Biochemist: What is the target, and where is the site?

Structural biologist: It is a desulfoferrodoxin ferrous iron-binding domain-containing protein from Candidatus Falkowbacteria, possibly just one domain. The site spans an N-terminal loop, nearby strands and the C-terminus. Every structure and outcome here is computed, not measured.

Biochemist: The target sequence is MEPQKMKDIFNPNDLEKKHTPVIERLGGDKVLVRVGIIPHVMEEAHYIESIELYCNKALIEKKGLKSGMPAEAEFTVVELKEEDVLMARETCNLHGYWESI

The starting nanobody, numbered sequentially, is QVQLQESGGGLVQAGGSLRLSCAKSGRTFTNILMGWFRQAPGKEREFVAAISSNSGNTNYADSVKGRFTILRDKGMNTAYLQMNSLEPEDTAVYYCAARELSGGKLSDEVFWGQGTQVTVSS

Is a variant with the binder edits Leu33Met and Leu106Ile a stronger binder?

Structural biologist: Yes, it is predicted to be much stronger, and becomes the parent sequence. In CDR1, Leu33 packs against target Ile9, while the longer, flexible Met33 also reaches Phe10 and Ile101. In CDR3, position 106 lets go of target Ile37. Broader hydrophobic coverage may explain the gain, though the edits come together.

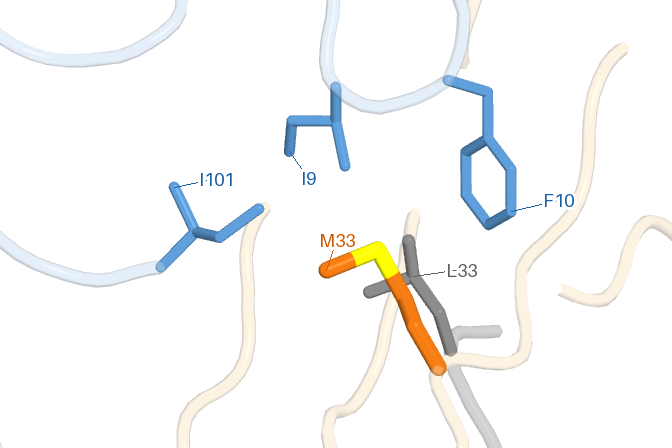
Leu33Met beside target Ile9, Phe10 and Ile101, with the old side chain gray, the new one orange and target residues blue. Each close-up shows one of several predicted models, with close polar atoms joined by dashes; some don't hold up in repeat predictions, and the text doesn't count them.

Biochemist: After Ser55Asn and Leu101Ile, how well does it bind?

Structural biologist: Far less well, by prediction, with no reliable pose. The parent's Ser55, in CDR2, rests against target Ile23 and pairs backbones with Leu86, while its Leu101 only grazes target Val22 and Glu24. Asparagine may crowd that backbone pairing, but either edit could be responsible.

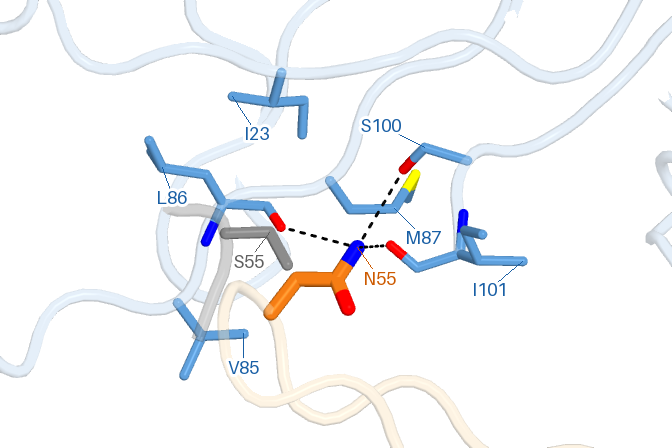
Ser55Asn near target Ile23, Val85 and Leu86.

Biochemist: Quick sanity check on Thr30Ser with Met33Ile: gain, loss, or wash?

Structural biologist: A predicted loss. Position 30 makes no lasting contact either way, and Ile33 keeps methionine's partners. Elsewhere, binder Asn54 stops packing against target Arg25, and binder Gly103 loses its hydrogen bond to Glu24, so the fit may be subtly disturbed.

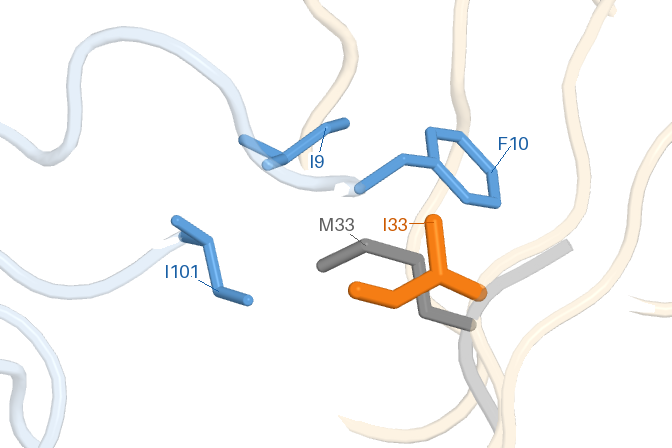
Met33Ile among target Ile9, Phe10 and Ile101.

Biochemist: If you tried Asp108Gln, what would you anticipate?

Structural biologist: A steep decline in modelled binding. Asp108, in CDR3, forms a salt bridge with Lys17 on a target helix. Neutral glutamine has no steady partner, which suggests that the negative charge helps secure this loop.

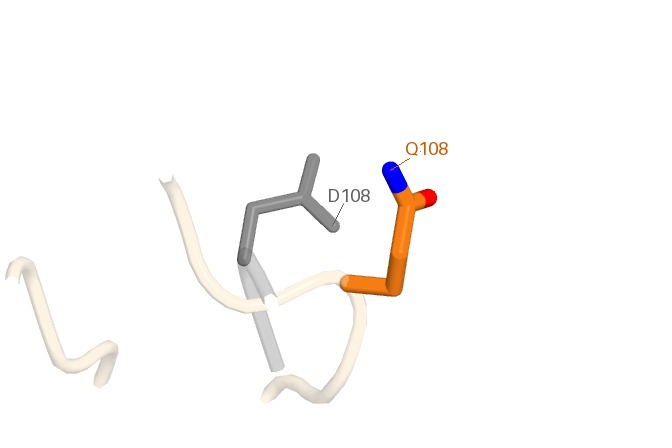
Asp108Gln, with the old binder laid onto the new pose and no target residue close enough to draw.

Biochemist: Is the Ala50Leu variant a stronger binder?

Structural biologist: No, it is predicted to be weaker. Ala50, in CDR2, just brushes target Ile9 and Phe10. Leucine packs against Ile9, but binder Met33 loses Phe10 and the Lys17 salt bridge disappears. The added bulk seems to displace more useful contacts.

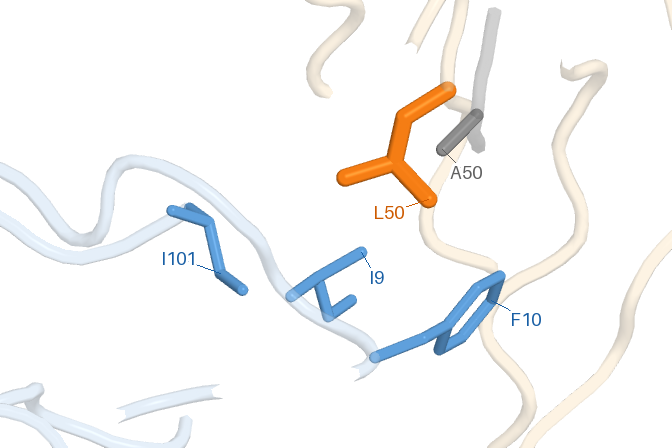
Ala50Leu beside target Ile9, Phe10 and Ile101.

Biochemist: How well does it bind after Ser102Ile?

Structural biologist: The model expects much weaker binding. Either side chain at this CDR3 position only skims target Glu24, and binder Ala50 gains packing on Ile9. The contacts don't explain the drop.

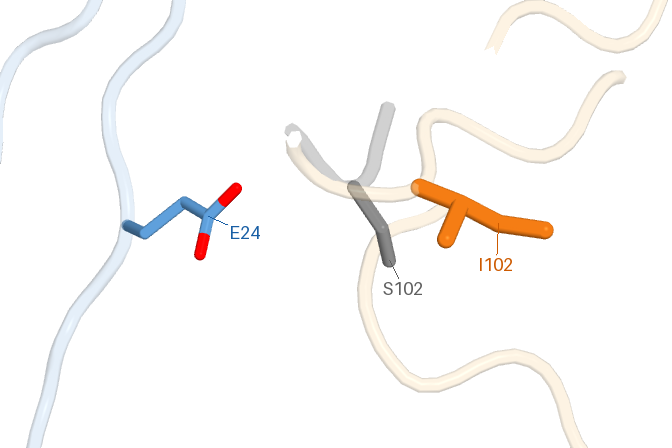
Ser102Ile near target Glu24.

Biochemist: Asn31Arg with Met33Ile: gain, loss, or wash?

Structural biologist: A large predicted loss, with no dependable placement. Asn31, in CDR1, hydrogen-bonds to the backbone of target Ile23, and Met33 covers the hydrophobic patch. Ile33 still allows a pose when paired with Ser30, so suspicion falls on arginine, perhaps too long for that bond.

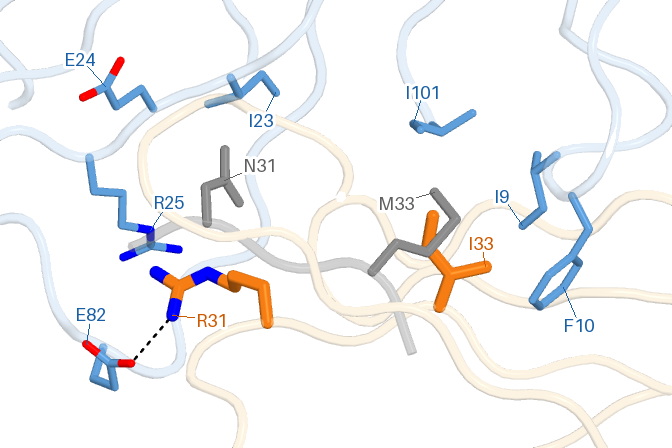
Asn31Arg and Met33Ile near target Ile9, Phe10, Ile23 and Arg25.

Biochemist: What would you anticipate from Met33Val with Asn54Trp?

Structural biologist: A sharp computed decline, and no convincing complex. Asn54, in CDR2, lies against target Glu24 and Arg25 and hydrogen-bonds with Arg25. Tryptophan may not fit there, and valine may fall short of methionine's reach toward target Phe10 and Ile101. Their effects can't be separated.

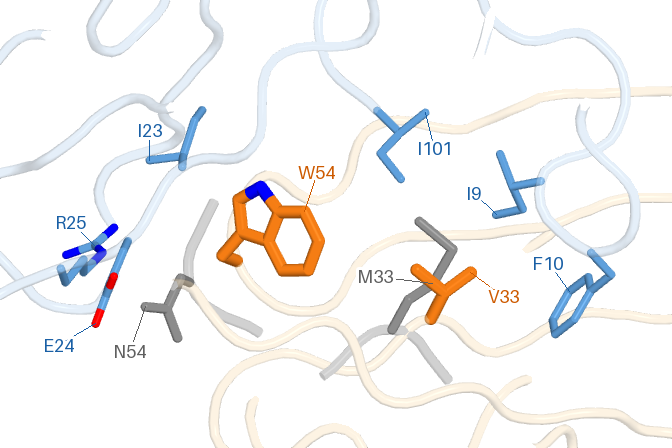
Met33Val and Asn54Trp near target Ile9, Phe10, Glu24 and Arg25.

Biochemist: Does Arg99Ser make a stronger binder?

Structural biologist: Yes, stronger in the prediction, and it becomes the parent sequence. Arg99, in CDR3, packs against target Phe10 and Pro12. Serine keeps only Phe10, while binder Ser55 gains packing on Leu86. Removing a long, charged side chain from this nonpolar spot may let the binder settle better.

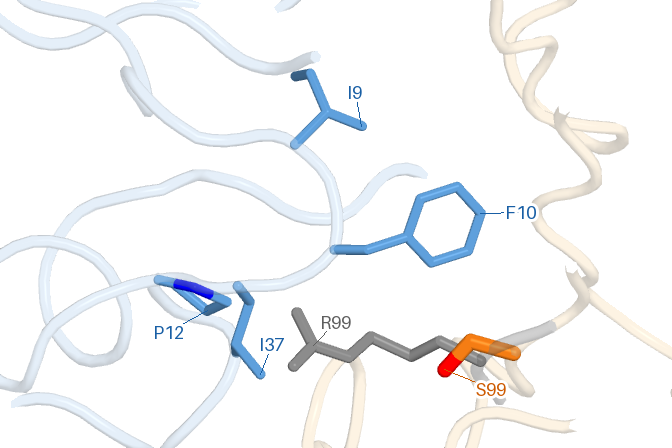
Arg99Ser beside target Phe10 and Pro12.

Biochemist: After Leu101Phe and Ile106Arg, how well does it bind?

Structural biologist: Much less well, the model suggests. Both CDR3 positions have little contact in the parent. Now binder Phe101 reaches target Ile37 and Ile101, and Arg106 meets Ile37 but sits near the like-charged target Lys17. Binder Asn54 also loses packing on Arg25. Repulsion or that rearrangement could outweigh the new contacts.

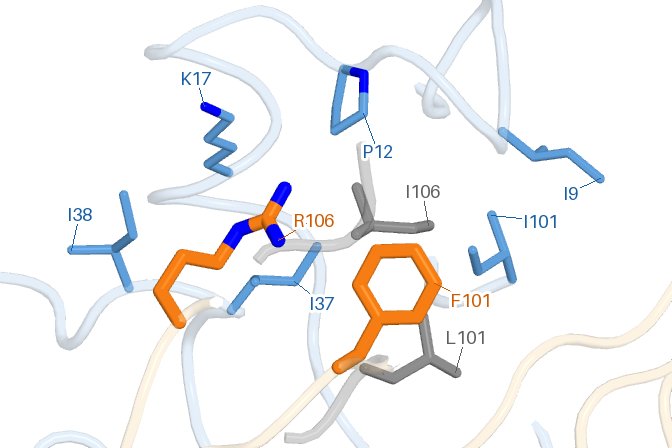
Leu101Phe and Ile106Arg near target Lys17, Ile37 and Ile101, with the old binder laid onto the new pose.

Biochemist: Is Ala98Trp a gain, a loss, or a wash?

Structural biologist: A heavy predicted loss, with the pose left uncertain. Ala98, at the base of CDR3, only lightly touches target Phe10. An indole there probably crowds the site or distorts the loop.

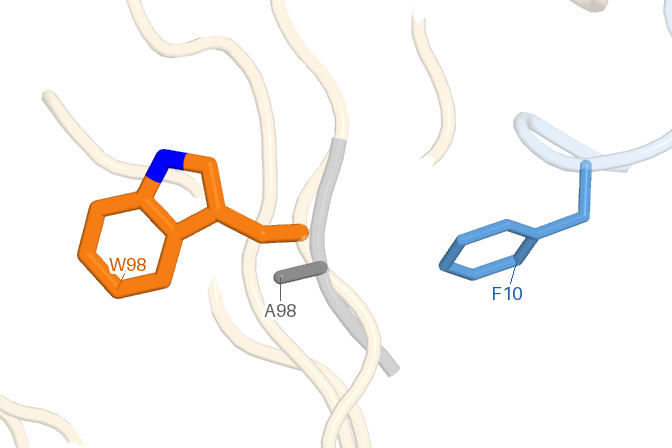
Ala98Trp near target Phe10.

Biochemist: If you tried Ala50Tyr, what outcome would you expect?

Structural biologist: A large predicted decline. Where alanine makes only glancing contact, tyrosine hydrogen-bonds to the backbone of target Met6 and packs against Met6, Lys7, Ile9 and Ile101. But the pose shifts, binder Asn31 loses its bond to Ile23, and Met33 loses Phe10. As with leucine, bulk here seems to unseat other contacts.

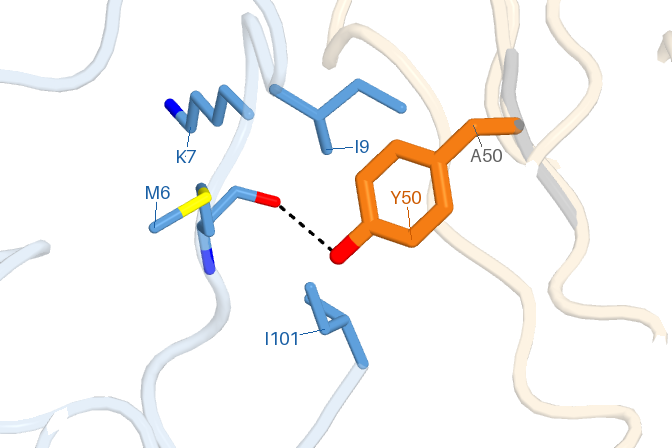
Ala50Tyr against target Met6, Lys7, Ile9 and Ile101, with the old binder laid onto the new pose.

Biochemist: Is the Ser107Gly variant stronger?

Structural biologist: Yes, modelled binding improves, and this becomes the parent sequence. Ser107, in CDR3, has no stable target contact. Glycine edges up to target Phe10, Asn11 and Pro12, and binder Asn59 regains packing on Ile9, lost with Arg99Ser. A more flexible backbone may let the loop sit closer.

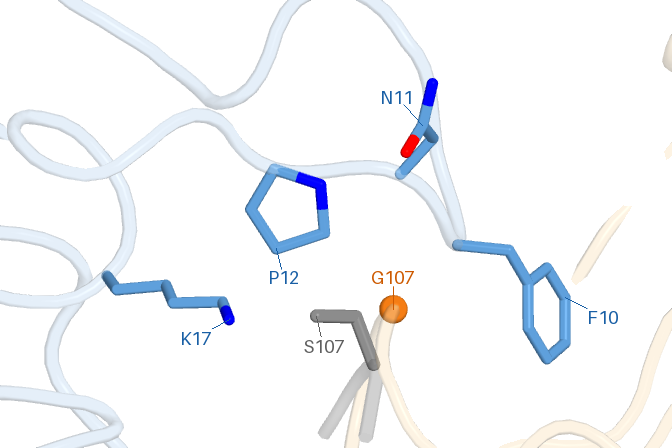
Ser107Gly near target Phe10, Asn11 and Pro12.

Biochemist: How well does it bind after Met34Val and Gly35Asp?

Structural biologist: Far worse in the prediction, which settles on no trustworthy pose. Both original CDR1 residues sit at the fringe of target Phe10. Aspartate could bury a charge beside that ring, and valine could disturb the nanobody's core. This step can't distinguish them.

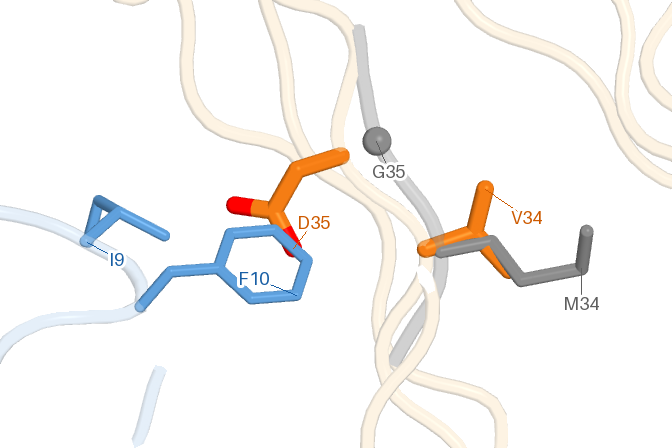
Met34Val and Gly35Asp near target Ile9 and Phe10, with the variant laid onto the earlier pose.

Biochemist: Quick check on Ser52Val with Ser55Leu: gain, loss, or wash?

Structural biologist: A major computed loss, with no credible docking. In CDR2, Ser52 hydrogen-bonds to the backbone of target Ile101, and Ser55 nestles against Ile23 and Leu86. Valine has no hydroxyl to offer, and leucine may obstruct the backbone pairing with Leu86.

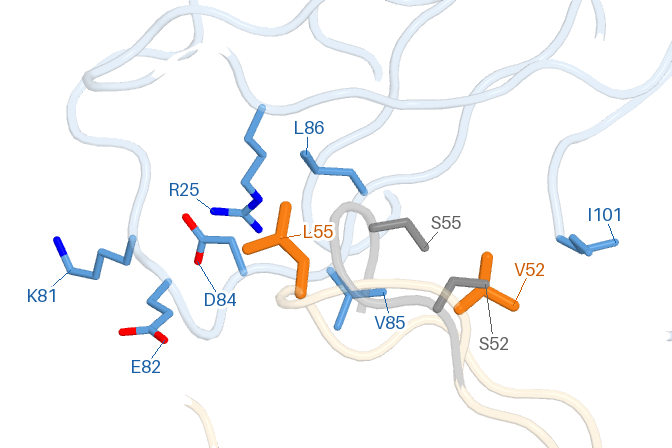
Ser52Val and Ser55Leu near target Val85, Leu86 and Ile101, with the variant laid onto the earlier pose.

Biochemist: What would you anticipate from Ser55Gln with Asn59Pro?

Structural biologist: A severe predicted decline, with no well-defined complex. Asn59 hydrogen-bonds to target Lys5 and packs against Ile9. Proline can't reproduce that bond and may distort the binder's strand. Glutamine again enlarges Ser55 beside target Leu86, so size is suspect, though never tested alone.

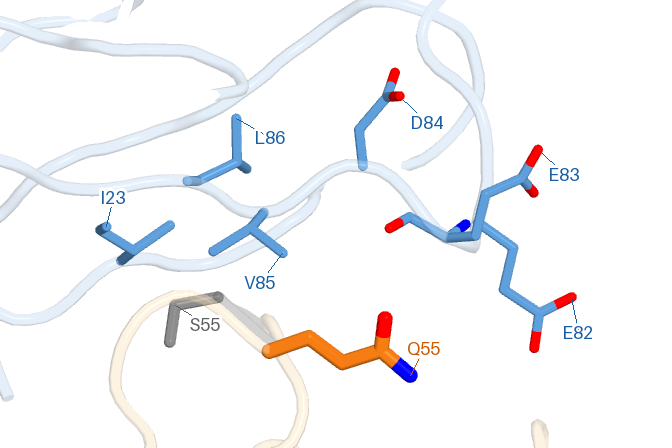
Ser55Gln near target Ile23, Val85 and Leu86, with the variant laid onto the earlier pose.

Biochemist: Is the Asn57Phe variant a stronger binder?

Structural biologist: No, it is predicted to bind about as well, so the parent sequence stays. Asn57, in CDR2, packs against target Ile101, and phenylalanine adds Ile9. Binder Ser55 gains a hydrogen bond to target Ile101, but Ser52 loses its own, and Asn59 releases Lys5. The trades appear to cancel.

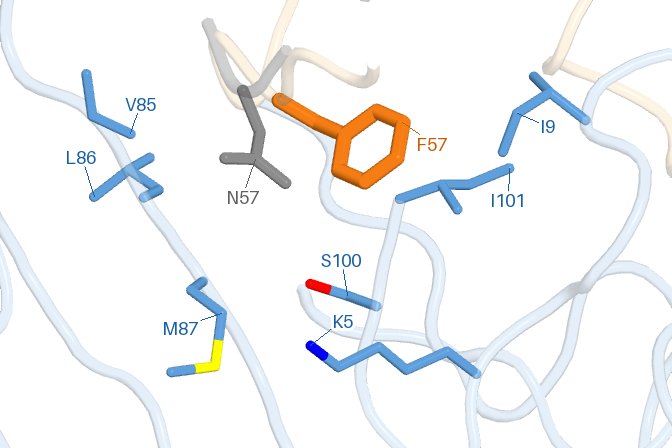
Asn57Phe near target Lys5, Ile9 and Ile101.

Biochemist: After Ala97Trp, how well does it bind?

Structural biologist: Much more weakly, by prediction, and its position is unresolved. Ala97, at the start of CDR3, already packs directly against target Phe10, so tryptophan probably takes the space that ring needs.

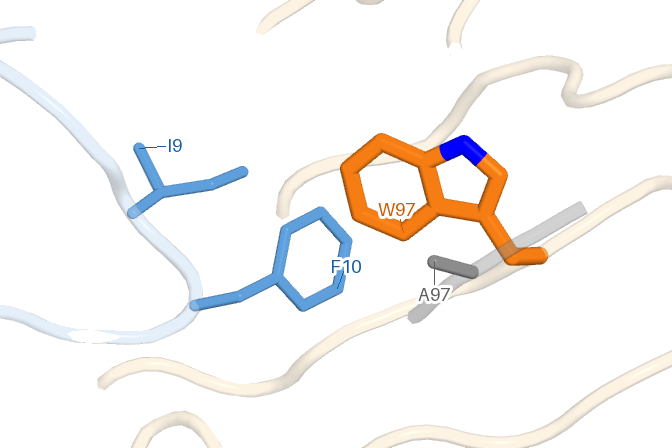
Ala97Trp beside target Ile9 and Phe10.

Biochemist: And Asn54Lys with Gly56Ile: gain, loss, or wash?

Structural biologist: A large modelled loss, without a reliable binding mode. Lysine replaces the asparagine that hydrogen-bonds with target Arg25, putting like charges near each other. Gly56 only grazes target Val85, but isoleucine could strain the CDR2 turn. Either might be the cause.

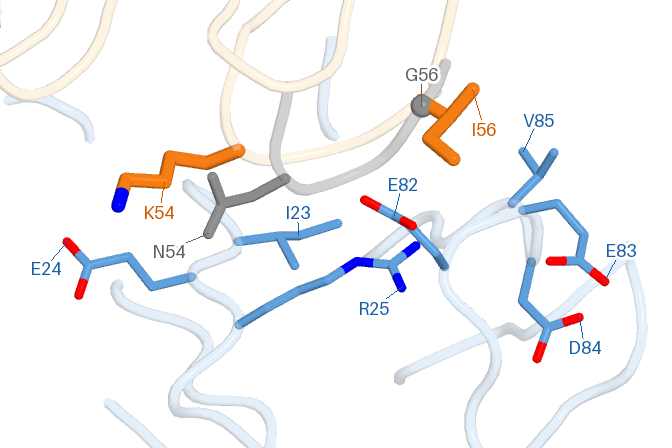
Asn54Lys and Gly56Ile near target Glu24, Arg25 and Val85.

Biochemist: Which design is best overall?

Structural biologist: The one carrying Leu33Met, Leu106Ile, Arg99Ser and Ser107Gly. It is predicted to bind far better than the start, with a confidently modelled interface in which binder Ile106 now touches target Phe10 and Ile37.

Its sequence is QVQLQESGGGLVQAGGSLRLSCAKSGRTFTNIMMGWFRQAPGKEREFVAAISSNSGNTNYADSVKGRFTILRDKGMNTAYLQMNSLEPEDTAVYYCAASELSGGKIGDEVFWGQGTQVTVSS

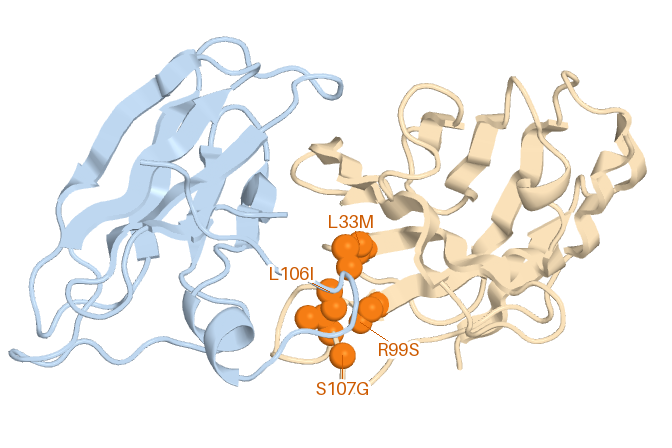
The final complex, with the target pale blue, the binder pale orange and the side chains that differ from the start as orange spheres.

Biochemist: So what does this target want from a binder?

Structural biologist: The predictions favor a close, mostly nonpolar cradle for target Ile9 and Phe10, built from binder Met33, framework Phe37 and Phe47, and CDR3's Ala97, Ser99 and Val110. They favor small residues at binder positions 50, 97, 98, 99 and 107, and an acidic residue at 108 facing target Lys17.

Around that patch, they favor compact polar side chains: binder Asn31 for the backbone of target Ile23, Ser52 for Ile101, Asn54 for Arg25, Ser55 beside Leu86 and Asn59 for Lys5. That evidence is less direct, since those positions only change in paired edits.

They argue against adding bulk around target Phe10, against isoleucine at binder position 102, and, more tentatively, against positive charge near target Lys17 or Arg25. A new contact seems worthwhile only if it leaves the existing fit intact.